# Nanobody design against the thioesterase PaaI

The target is hydroxyphenylacetyl-CoA thioesterase PaaI from Actinomycetes.

Target sequence: MMQRDRASAALGMVVEVDLPGEAVVSMPVRDDMTNGFEITHGGMVFALADTAFAIACNEDHRVTVASGADITFLKSTRAGAMLTARAVRRTRSGRTGIYDVTVTDETGQTVAEFRGRSVTTDRTA

Starting nanobody, numbered sequentially along the chain: QVQLVESGGGLVQAGGSLRLSCAASGFTVSDETMAWYRQAPGKEREWVAAIYVEGDEIKYADSVKGRFTISRDNAKNTVYLQMNSLKPEDTAVYYCYVFVGEPYWGQGTQVTVSA

Co-folded model of the target and the binder:
């Protein structure tokens, strides 16, 4: 599992759900993931959400890639937090997909909301 | 406490049928995406079927489409996997799975399909 995505493995991400159109990925926040105020770097939260999006949007044998994404950060976190990203398909029309990702902390509070746009290519995986 | 208990496995001839049950406690099955996985000897665990929260959408692995049916009975808090037209390659331990804050697996039920 981790050998297929070196970046997610290096960040300590664990894939909890890997289903067509739905993914759940968890990541503990380490000390090396924080800024100078001990707040989790927004780039780490984005990486987690993007990883969940990437898993959810690859629903079949065809390669599906990100064509765009946006994130809104709603709550800061600190080292020791456990972040969970849940990606779900909102719609898939032709080769385009829209996926929403909610990132929560260990208390269930929303840390970020992310929307990814995917494009399914002719290539196979 | 969340628990999943599979039952209904057994030995069956190729072409036969079995129905697996996953009795859940500690959560409501209609509130969570529920999935069946299987693991054949010496192989990695693989996904078989899922029933999603949103609109009760259902998906199957290509290898079982048209032969297996996932369903749930909310009154019994139970998820089923109806397996028809069984093949020797369906031989595996079948596991029910849910993520409710953390992962939960059942103990598994053995399905053996003889030629």
């Amino acid at each position: 599992m981790m050998q297929r995505d070196r970046a997610s493995a290096a960040l300590g991400m664990v894939v909890e759900v890997d289903l067509p159109g739905e993914a759940v990925v968890s990541m503990p926040v380490r000390d090396d993931m924080t800024n100078g105020f001990e707040i989790t770097h927004g780039g780490m939260v984005f990486a987690l959400a993007d990883t969940a999006f990437a898993i959810a949007c690859n629903e079949d044998h065809r390669v599906t890639v990100a064509s765009g994404a946006d994130i809104t950060f709603l709550k800061s976190t600190r080292a020791g937090a456990m972040l969970t990203a849940r990606a779900v398909r909102r719609t898939r029309s032709g080769r385009t997909g829209i996926y929403d990702v909610t990132v929560t902390d260990e208390t269930g509070q929303t840390v970020a909301e992310f929307r990814g746009r995917s494009v399914t290519t002719d290539r196979t995986a | 406490q969340v628990q999943l208990v599979e039952s209904g496995g057994g030995l069956v001839q190729a072409g036969g049928s079995l129905r697996l049950s996953c009795a859940a406690s500690g959560f409501t099955v209609s509130d969570e995406t529920m999935a069946w996985y299987r693991q054949a000897p010496g192989k990695e665990r693989e996904w078989v079927a899922a029933i999603y929260v949103e609109g009760d959408e259902i998906k199957y692995a290509d290898s079982v489409k048209g032969r297996f049916t996932i369903s749930r009975d909310n009154a019994k808090n139970t998820v089923y996997l109806q397996m028809n037209s069984l093949k020797p390659e369906d031989t595996a331990v079948y596991y029910c799975y849910v993520f409710v804050g953390e992962p939960y697996w059942g103990q598994g039920t053995q399905v053996t399909v003889s030629a």

All structures here are computer models, and every effect on binding is predicted by scoring them, not measured.

## 1. Positions 33, 52 and 59

The first mutant swaps T to Y at position 33, Y to F at 52 and K to F at 59. In the starting baseline, T33 hydrogen-bonds to target E22, Y52 lies against target L19, P20 and E22 and bonds to the P20 backbone, and K59 rests on target P20.

The result is a large predicted loss, with no reliable pose. Removing the Y52 hydroxyl may cost the backbone bond, though any of the swaps could contribute.

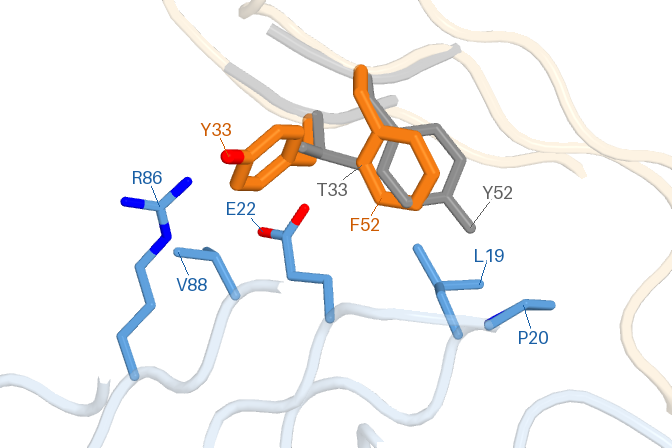
Y to F at 52 and T to Y at 33, overlaid on the baseline pose near target L19, P20 and E22, with old side chains gray, new ones orange and target residues blue. In every panel, a dashed line is a polar contact in that particular model; only those that persist from model to model count as bonds in the text.

## 2. Positions 52 and 97

Here the swaps are Y to W at position 52 and Y to N at 97. Both tyrosines hydrogen-bond to the target backbone, Y52 at P20 and Y97 at E16.

This pair is predicted to impair binding severely, and its placement is uncertain. Tryptophan and asparagine can donate hydrogen bonds, but probably not from where a tyrosine hydroxyl sits.

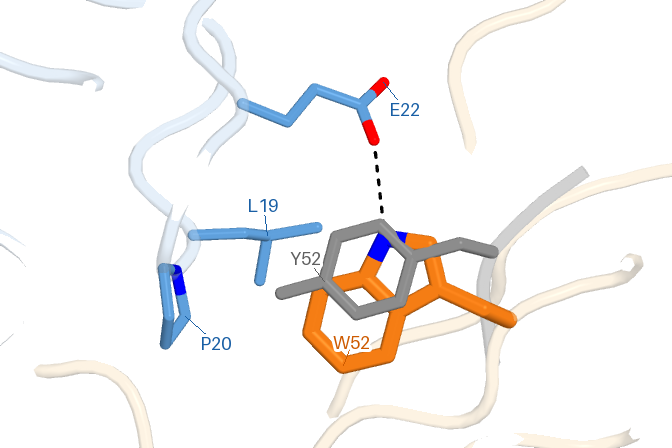
Y to W at 52 beside target L19, P20 and E22.

## 3. Positions 52 and 57

Y to F at position 52 is paired with E to L at 57. Y52 bonds to the backbone of target P20, and E57 forms a salt bridge with target R89.

The mutant is far inferior by the score and has no dependable pose. Both swaps remove polar groups, so two directional contacts probably disappear together.

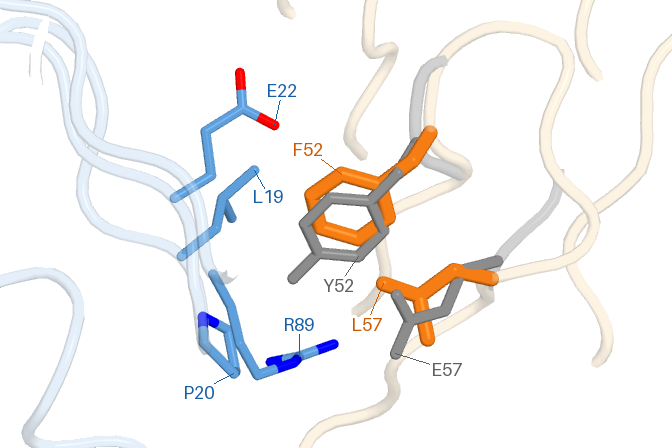
Y to F at 52 and E to L at 57, overlaid on the baseline pose near target P20 and R89.

## 4. Positions 50, 99 and 100

This mutant has A to P at position 50, F to W at 99 and V to E at 100. A50 touches target L19, F99 covers target E16, V17, V24 and T84, and V100 has no steady partner.

Predicted binding is essentially unchanged, and the baseline stays. W99 lies on target V24 and R86, P50 grazes target P20, and E100 finds no partner. Binder A35 and Y37 pick up target L19 as Y52 leaves it, while binder D56 takes over the bridge to target R89 from E57. These exchanges may roughly cancel.

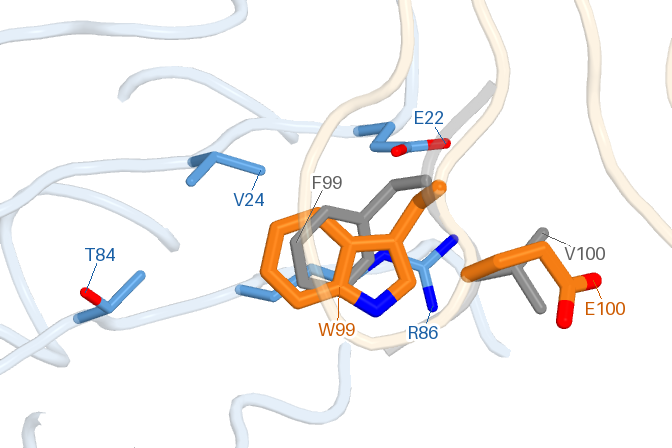
F to W at 99 and V to E at 100 near target V24, T84 and R86, with the old binder overlaid on the new pose.

## 5. Positions 33, 52 and 103

The swaps are T to S at position 33, Y to F at 52 and P to A at 103. T33 bonds to target E22, Y52 bonds to target P20, and P103 only brushes target E16.

A large predicted loss follows, without a credible pose. Every mutant so far with F52 has fared this way, which casts suspicion on the missing hydroxyl without isolating it.

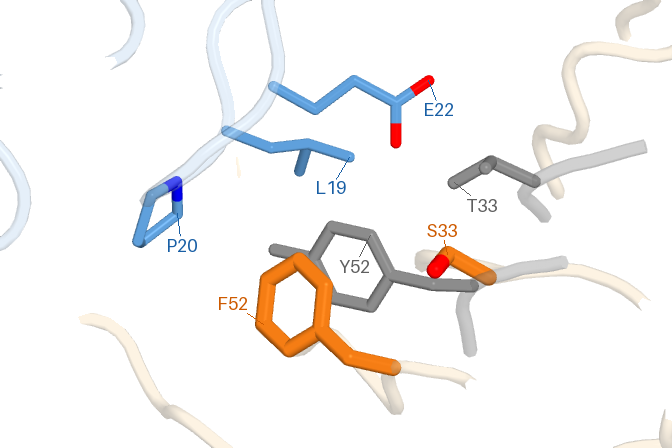
Y to F at 52 and T to S at 33 near target L19, P20 and E22.

## 6. Positions 33, 50 and 97

T to S at position 33 comes with A to M at 50 and Y to F at 97. The old residues contact target E22, L19 and the E16 backbone, respectively.

By the score, this mutant is much inferior, and it cannot be placed with confidence. Phenylalanine has no side-chain hydrogen-bond donor, and methionine may crowd the space beside target L19.

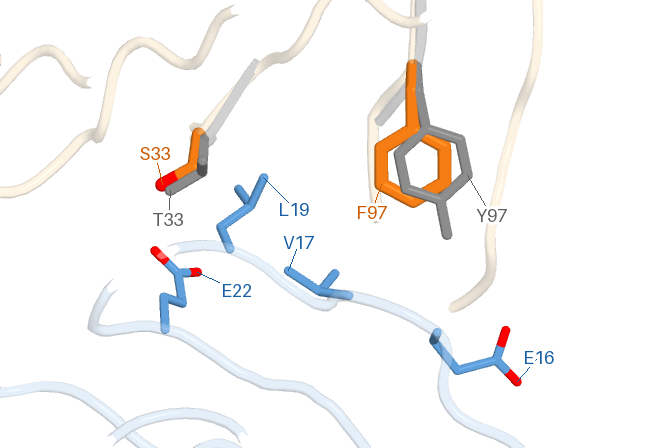
Y to F at 97 and T to S at 33, overlaid on the baseline pose near target E16 and E22.

## 7. Positions 33, 97 and 99

This mutant combines T to I at position 33, Y to F at 97 and F to T at 99. T33 and Y97 hydrogen-bond to target E22 and E16, while F99 covers the patch around target V17 and V24.

The swaps are predicted to impair binding greatly, leaving no clear pose. Losing two hydroxyls and a broad nonpolar ring is a plausible cause.

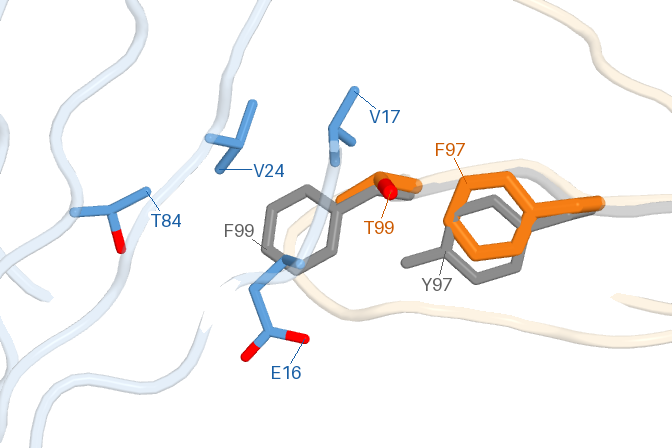
F to T at 99 and Y to F at 97, overlaid on the baseline pose near target E16, V17 and V24.

## 8. Positions 99 and 103

Both swaps lie in CDR3: F to W at position 99 and P to V at 103. F99 sits on target E16, V17, V24 and T84, and P103 has only a glancing contact with target E16.

The pair gives a predicted gain and becomes the baseline. W99 lies against target V24, T84 and R86, while V103 meets target V17 and V24. Valine probably covers the nonpolar surface that the tryptophan leaves as it shifts toward the arginine. W99 also appeared in mutant 4 without a net benefit, so it may depend on this neighbor.

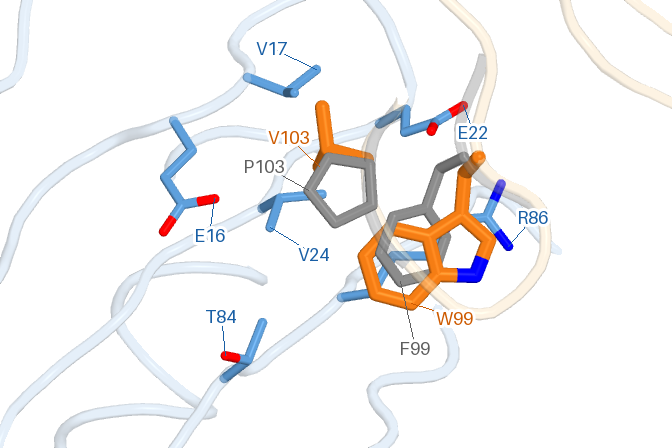
F to W at 99 and P to V at 103 near target V17, V24 and R86, with the old binder overlaid on the new pose.

## 9. Positions 52, 59 and 97

The swaps are Y to R at position 52, K to N at 59 and Y to S at 97. Y52 still bonds to target P20. Binder K59 now forms a salt bridge with target E59, close to the like charges of target R89 and R92. Y97 lies along target V17, L19 and E22 and hydrogen-bonds to E22.

The predicted loss is large, and no convincing pose emerges. Giving up two aromatic rings and a charge pair probably strips away too much support.

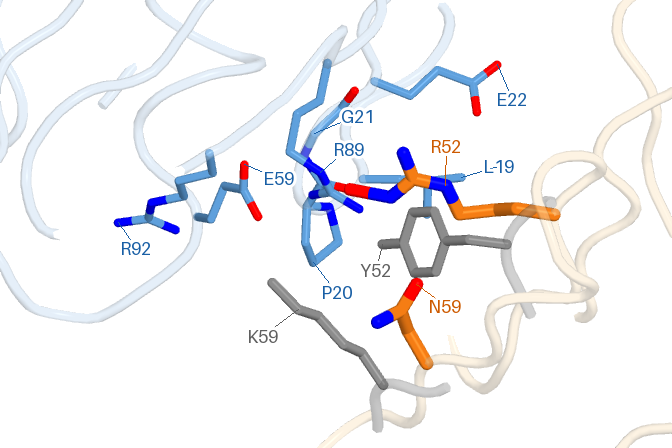
Y to R at 52 and K to N at 59 near target P20, E59, R89 and R92.

## 10. Positions 57 and 103

E to I at position 57 accompanies V to L at 103. E57 pairs with target R89, and V103 touches target V17 and V24.

This mutant is far inferior by the score. I57 has no steady contact, L103 reaches only target V17, and binder D62 loses its hydrogen bond to target H61. The missing salt bridge and reduced packing may both matter.

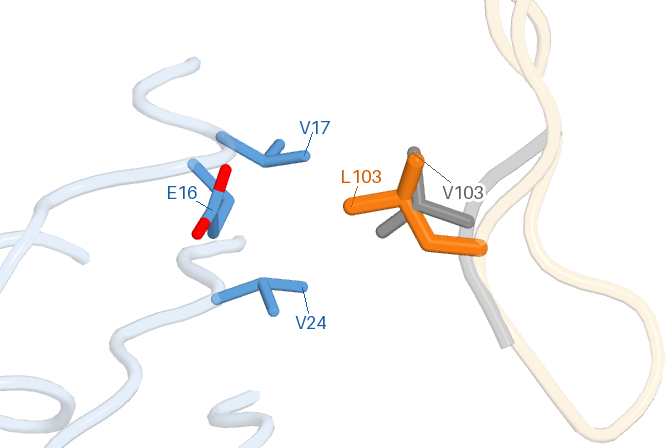
V to L at 103 beside target E16, V17 and V24.

## 11. Positions 56 and 100

This mutant carries D to G at position 56 and V to R at 100. Neither old residue touches the target consistently.

The swaps are predicted to impair binding sharply. The new residues make no steady contact either, so contacts do not explain the result. Altered loop flexibility or charge is a possibility.

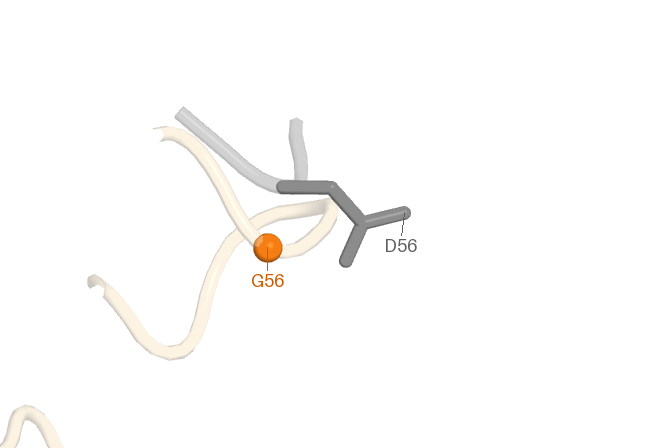
D to G at 56, with no target residue close enough to draw.

## 12. Positions 53 and 103

The swaps are V to P at position 53 and V to P at 103. V53 has no regular partner, whereas V103 rests on target V17 and V24.

A large predicted loss results, with the pose unresolved. Returning to proline at 103 probably gives up the valine's packing, and proline at 53 could distort CDR2 next to binder Y52.

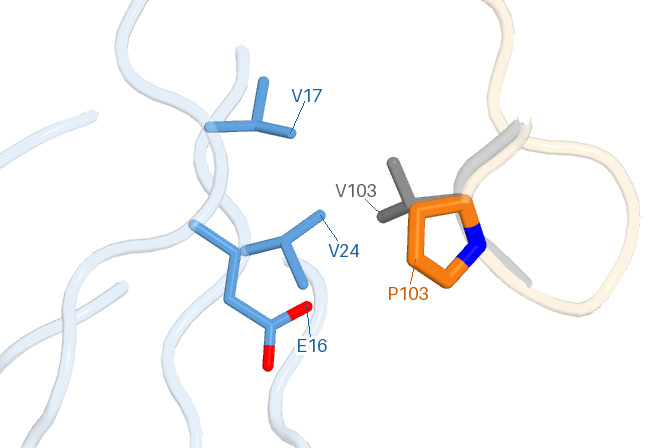
V to P at 103, overlaid on the baseline pose near target V17 and V24.

## 13. Positions 50, 53 and 58

All three swaps fall in CDR2: A to P at position 50, V to K at 53 and I to K at 58. A50 only skims target L19, and the other two have no steady contact.

The mutant is superior by the score, and all three swaps enter the baseline. P50 sits against target L19, neither lysine finds a steady partner, and binder W99 lets go of target T84. Proline's compact ring may fit the leucine better. However, P50 was also in the neutral mutant 4, and indirect effects of the lysines cannot be excluded.

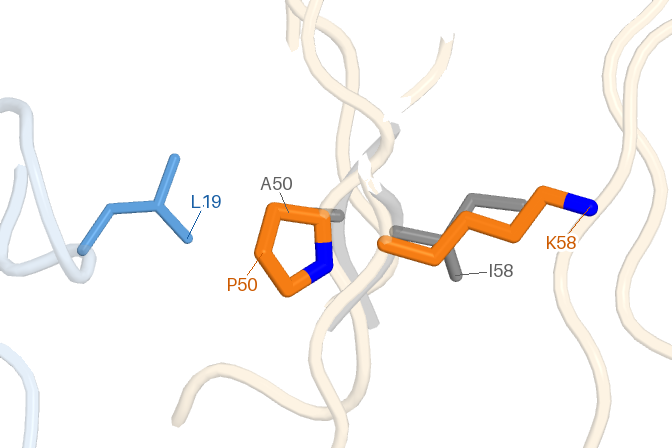
A to P at 50 and I to K at 58, shown with target L19.

## 14. Positions 99 and 103

W to E at position 99 is combined with V to H at 103. W99 lies on target V24 and R86, and V103 on target V17 and V24.

Binding is predicted to be badly impaired, and the pose is unreliable. Glutamate could in principle pair with target R86, but polar residues probably cover the two target valines poorly.

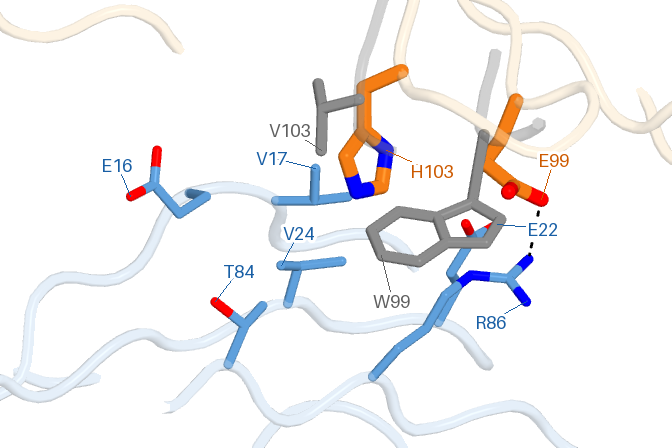
V to H at 103 and W to E at 99 near target V17, V24 and R86.

## 15. Positions 33, 99 and 103

The swaps are T to N at position 33, W to Q at 99 and V to D at 103. T33 now only brushes target L19 and E22, while W99 and V103 cover target V17, V24 and R86 between them.

The score rates this mutant far inferior, with no trustworthy pose. Nonpolar cover is probably lost, and D103 would bring a negative charge near target E16.

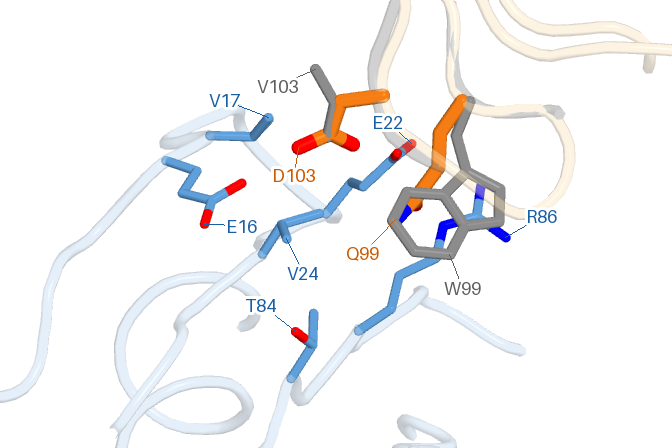
W to Q at 99 and V to D at 103, overlaid on the baseline pose near target E16, V17, V24 and R86.

## 16. Positions 99 and 103

Here W to Q at position 99 comes with V to W at 103. Both old residues touch target V24, with W99 also on target R86 and V103 on target V17.

The outcome is a large predicted loss. W103 spreads across target E16, V17, V24, T84 and R86, but Q99 only grazes the surface and binder E57 loses its bridge to target R89. The bulky ring may shift the whole binder, so a wider local footprint need not mean a better interface.

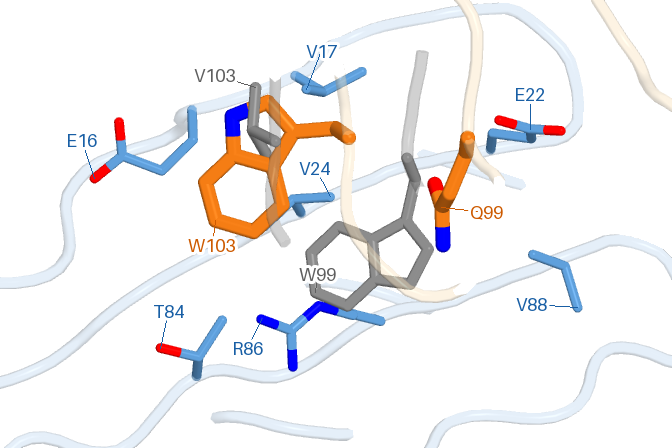
V to W at 103 and W to Q at 99 near target V17, V24, T84 and R86.

## 17. Positions 35, 52 and 97

This mutant has A to S at position 35, Y to D at 52 and Y to I at 97. A35 touches target L19, Y52 rests on and bonds to target P20, and Y97 contacts target V17 and bonds to target E22.

These swaps are predicted to impair binding heavily, and no firm pose is found. Both tyrosine hydrogen bonds are likely lost, and target E22 may repel the new aspartate.

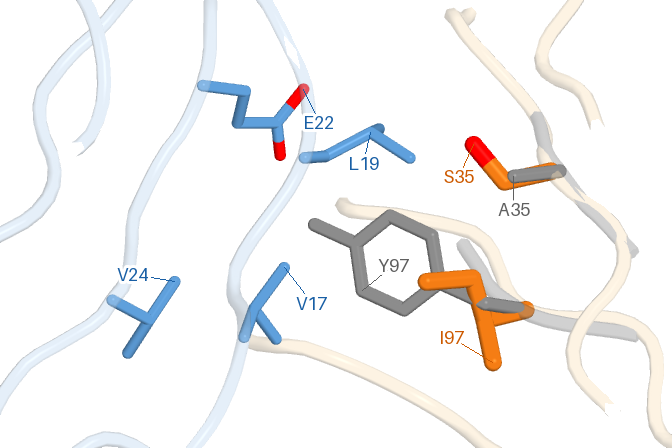
Y to I at 97 and A to S at 35, overlaid on the baseline pose near target V17, L19 and E22.

## 18. Positions 50 and 99

P to M at position 50 is paired with W to E at 99. P50 contacts target L19, and W99 contacts target V24 and R86.

The mutant is much inferior by the score, and its position on the target is uncertain. M50 and E99 each appeared in an earlier large predicted loss, consistent with crowding at one site and lost packing at the other.

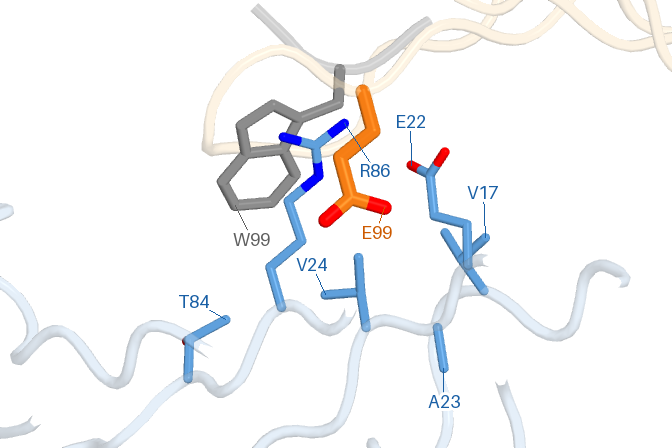
W to E at 99, overlaid on the baseline pose near target V24 and R86.

## 19. Positions 50, 52 and 57

The swaps are P to K at position 50, Y to L at 52 and E to G at 57. The old residues engage target L19, P20 and R89, respectively.

Together they bring a large predicted loss and no settled pose. Lysine would put a charge against the target leucine, while the other swaps remove the groups likely to supply a hydrogen bond and a salt bridge.

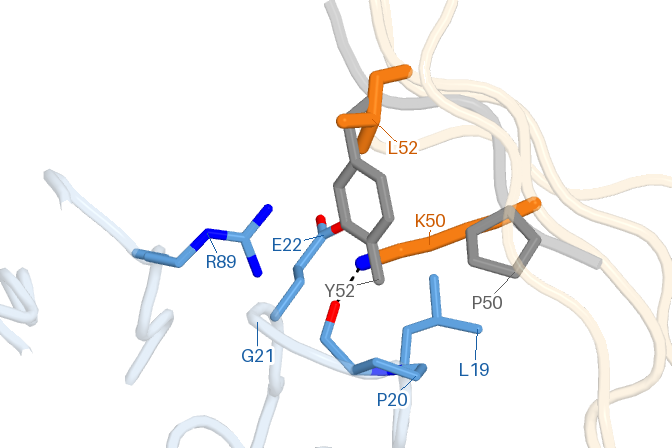
P to K at 50 and Y to L at 52 near target L19, P20 and E22.

## The best design and what the target wants

Mutant 13 is the best design. It carries P50, K53, K58, W99 and V103 and is far superior to the start by the score, with a moderately confident predicted interface.

Final sequence: QVQLVESGGGLVQAGGSLRLSCAASGFTVSDETMAWYRQAPGKEREWVAPIYKEGDEKKYADSVKGRFTISRDNAKNTVYLQMNSLKPEDTAVYYCYVWVGEVYWGQGTQVTVSA

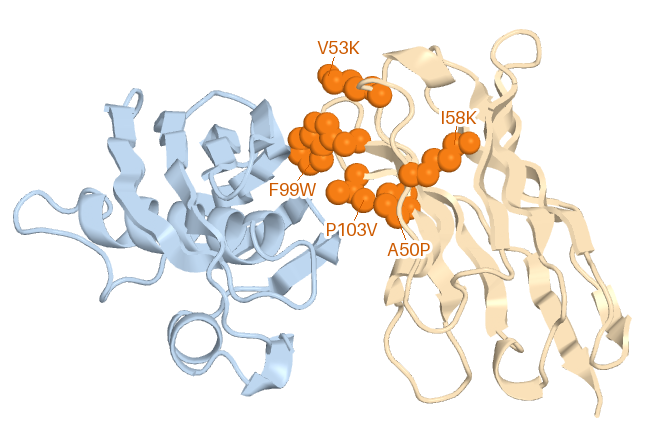
The final complex, with the target pale blue, the binder pale orange and side chains that differ from the start as orange spheres.

The predictions favor a close nonpolar fit around target L19 and P20, supplied by binder A35, Y37, W47, P50 and Y52. Position 50 appears to need a compact residue such as proline or alanine. On the neighboring patch, they favor an aromatic ring at 99 and a modest nonpolar side chain at 103, with W99 and V103 covering target V17, V24 and R86.

They also favor keeping the polar contacts. Binder Y52 bonds to the target P20 backbone, Y97 to target E22, Y37 to the target D18 backbone and D62 to target H61. Binder E57 pairs with target R89, and binder K59 with target E59.

Every mutant swapped several residues, so individual preferences remain inferences. The predictions argue against replacing Y52 or Y97, even with phenylalanine, and against leaving target R89 without an acidic partner. They also disfavor long side chains at 50, polar ones at 99 or 103, and extra bulk at 103. Even positions without steady target contacts, such as 56 and 100, cannot be assumed free to change.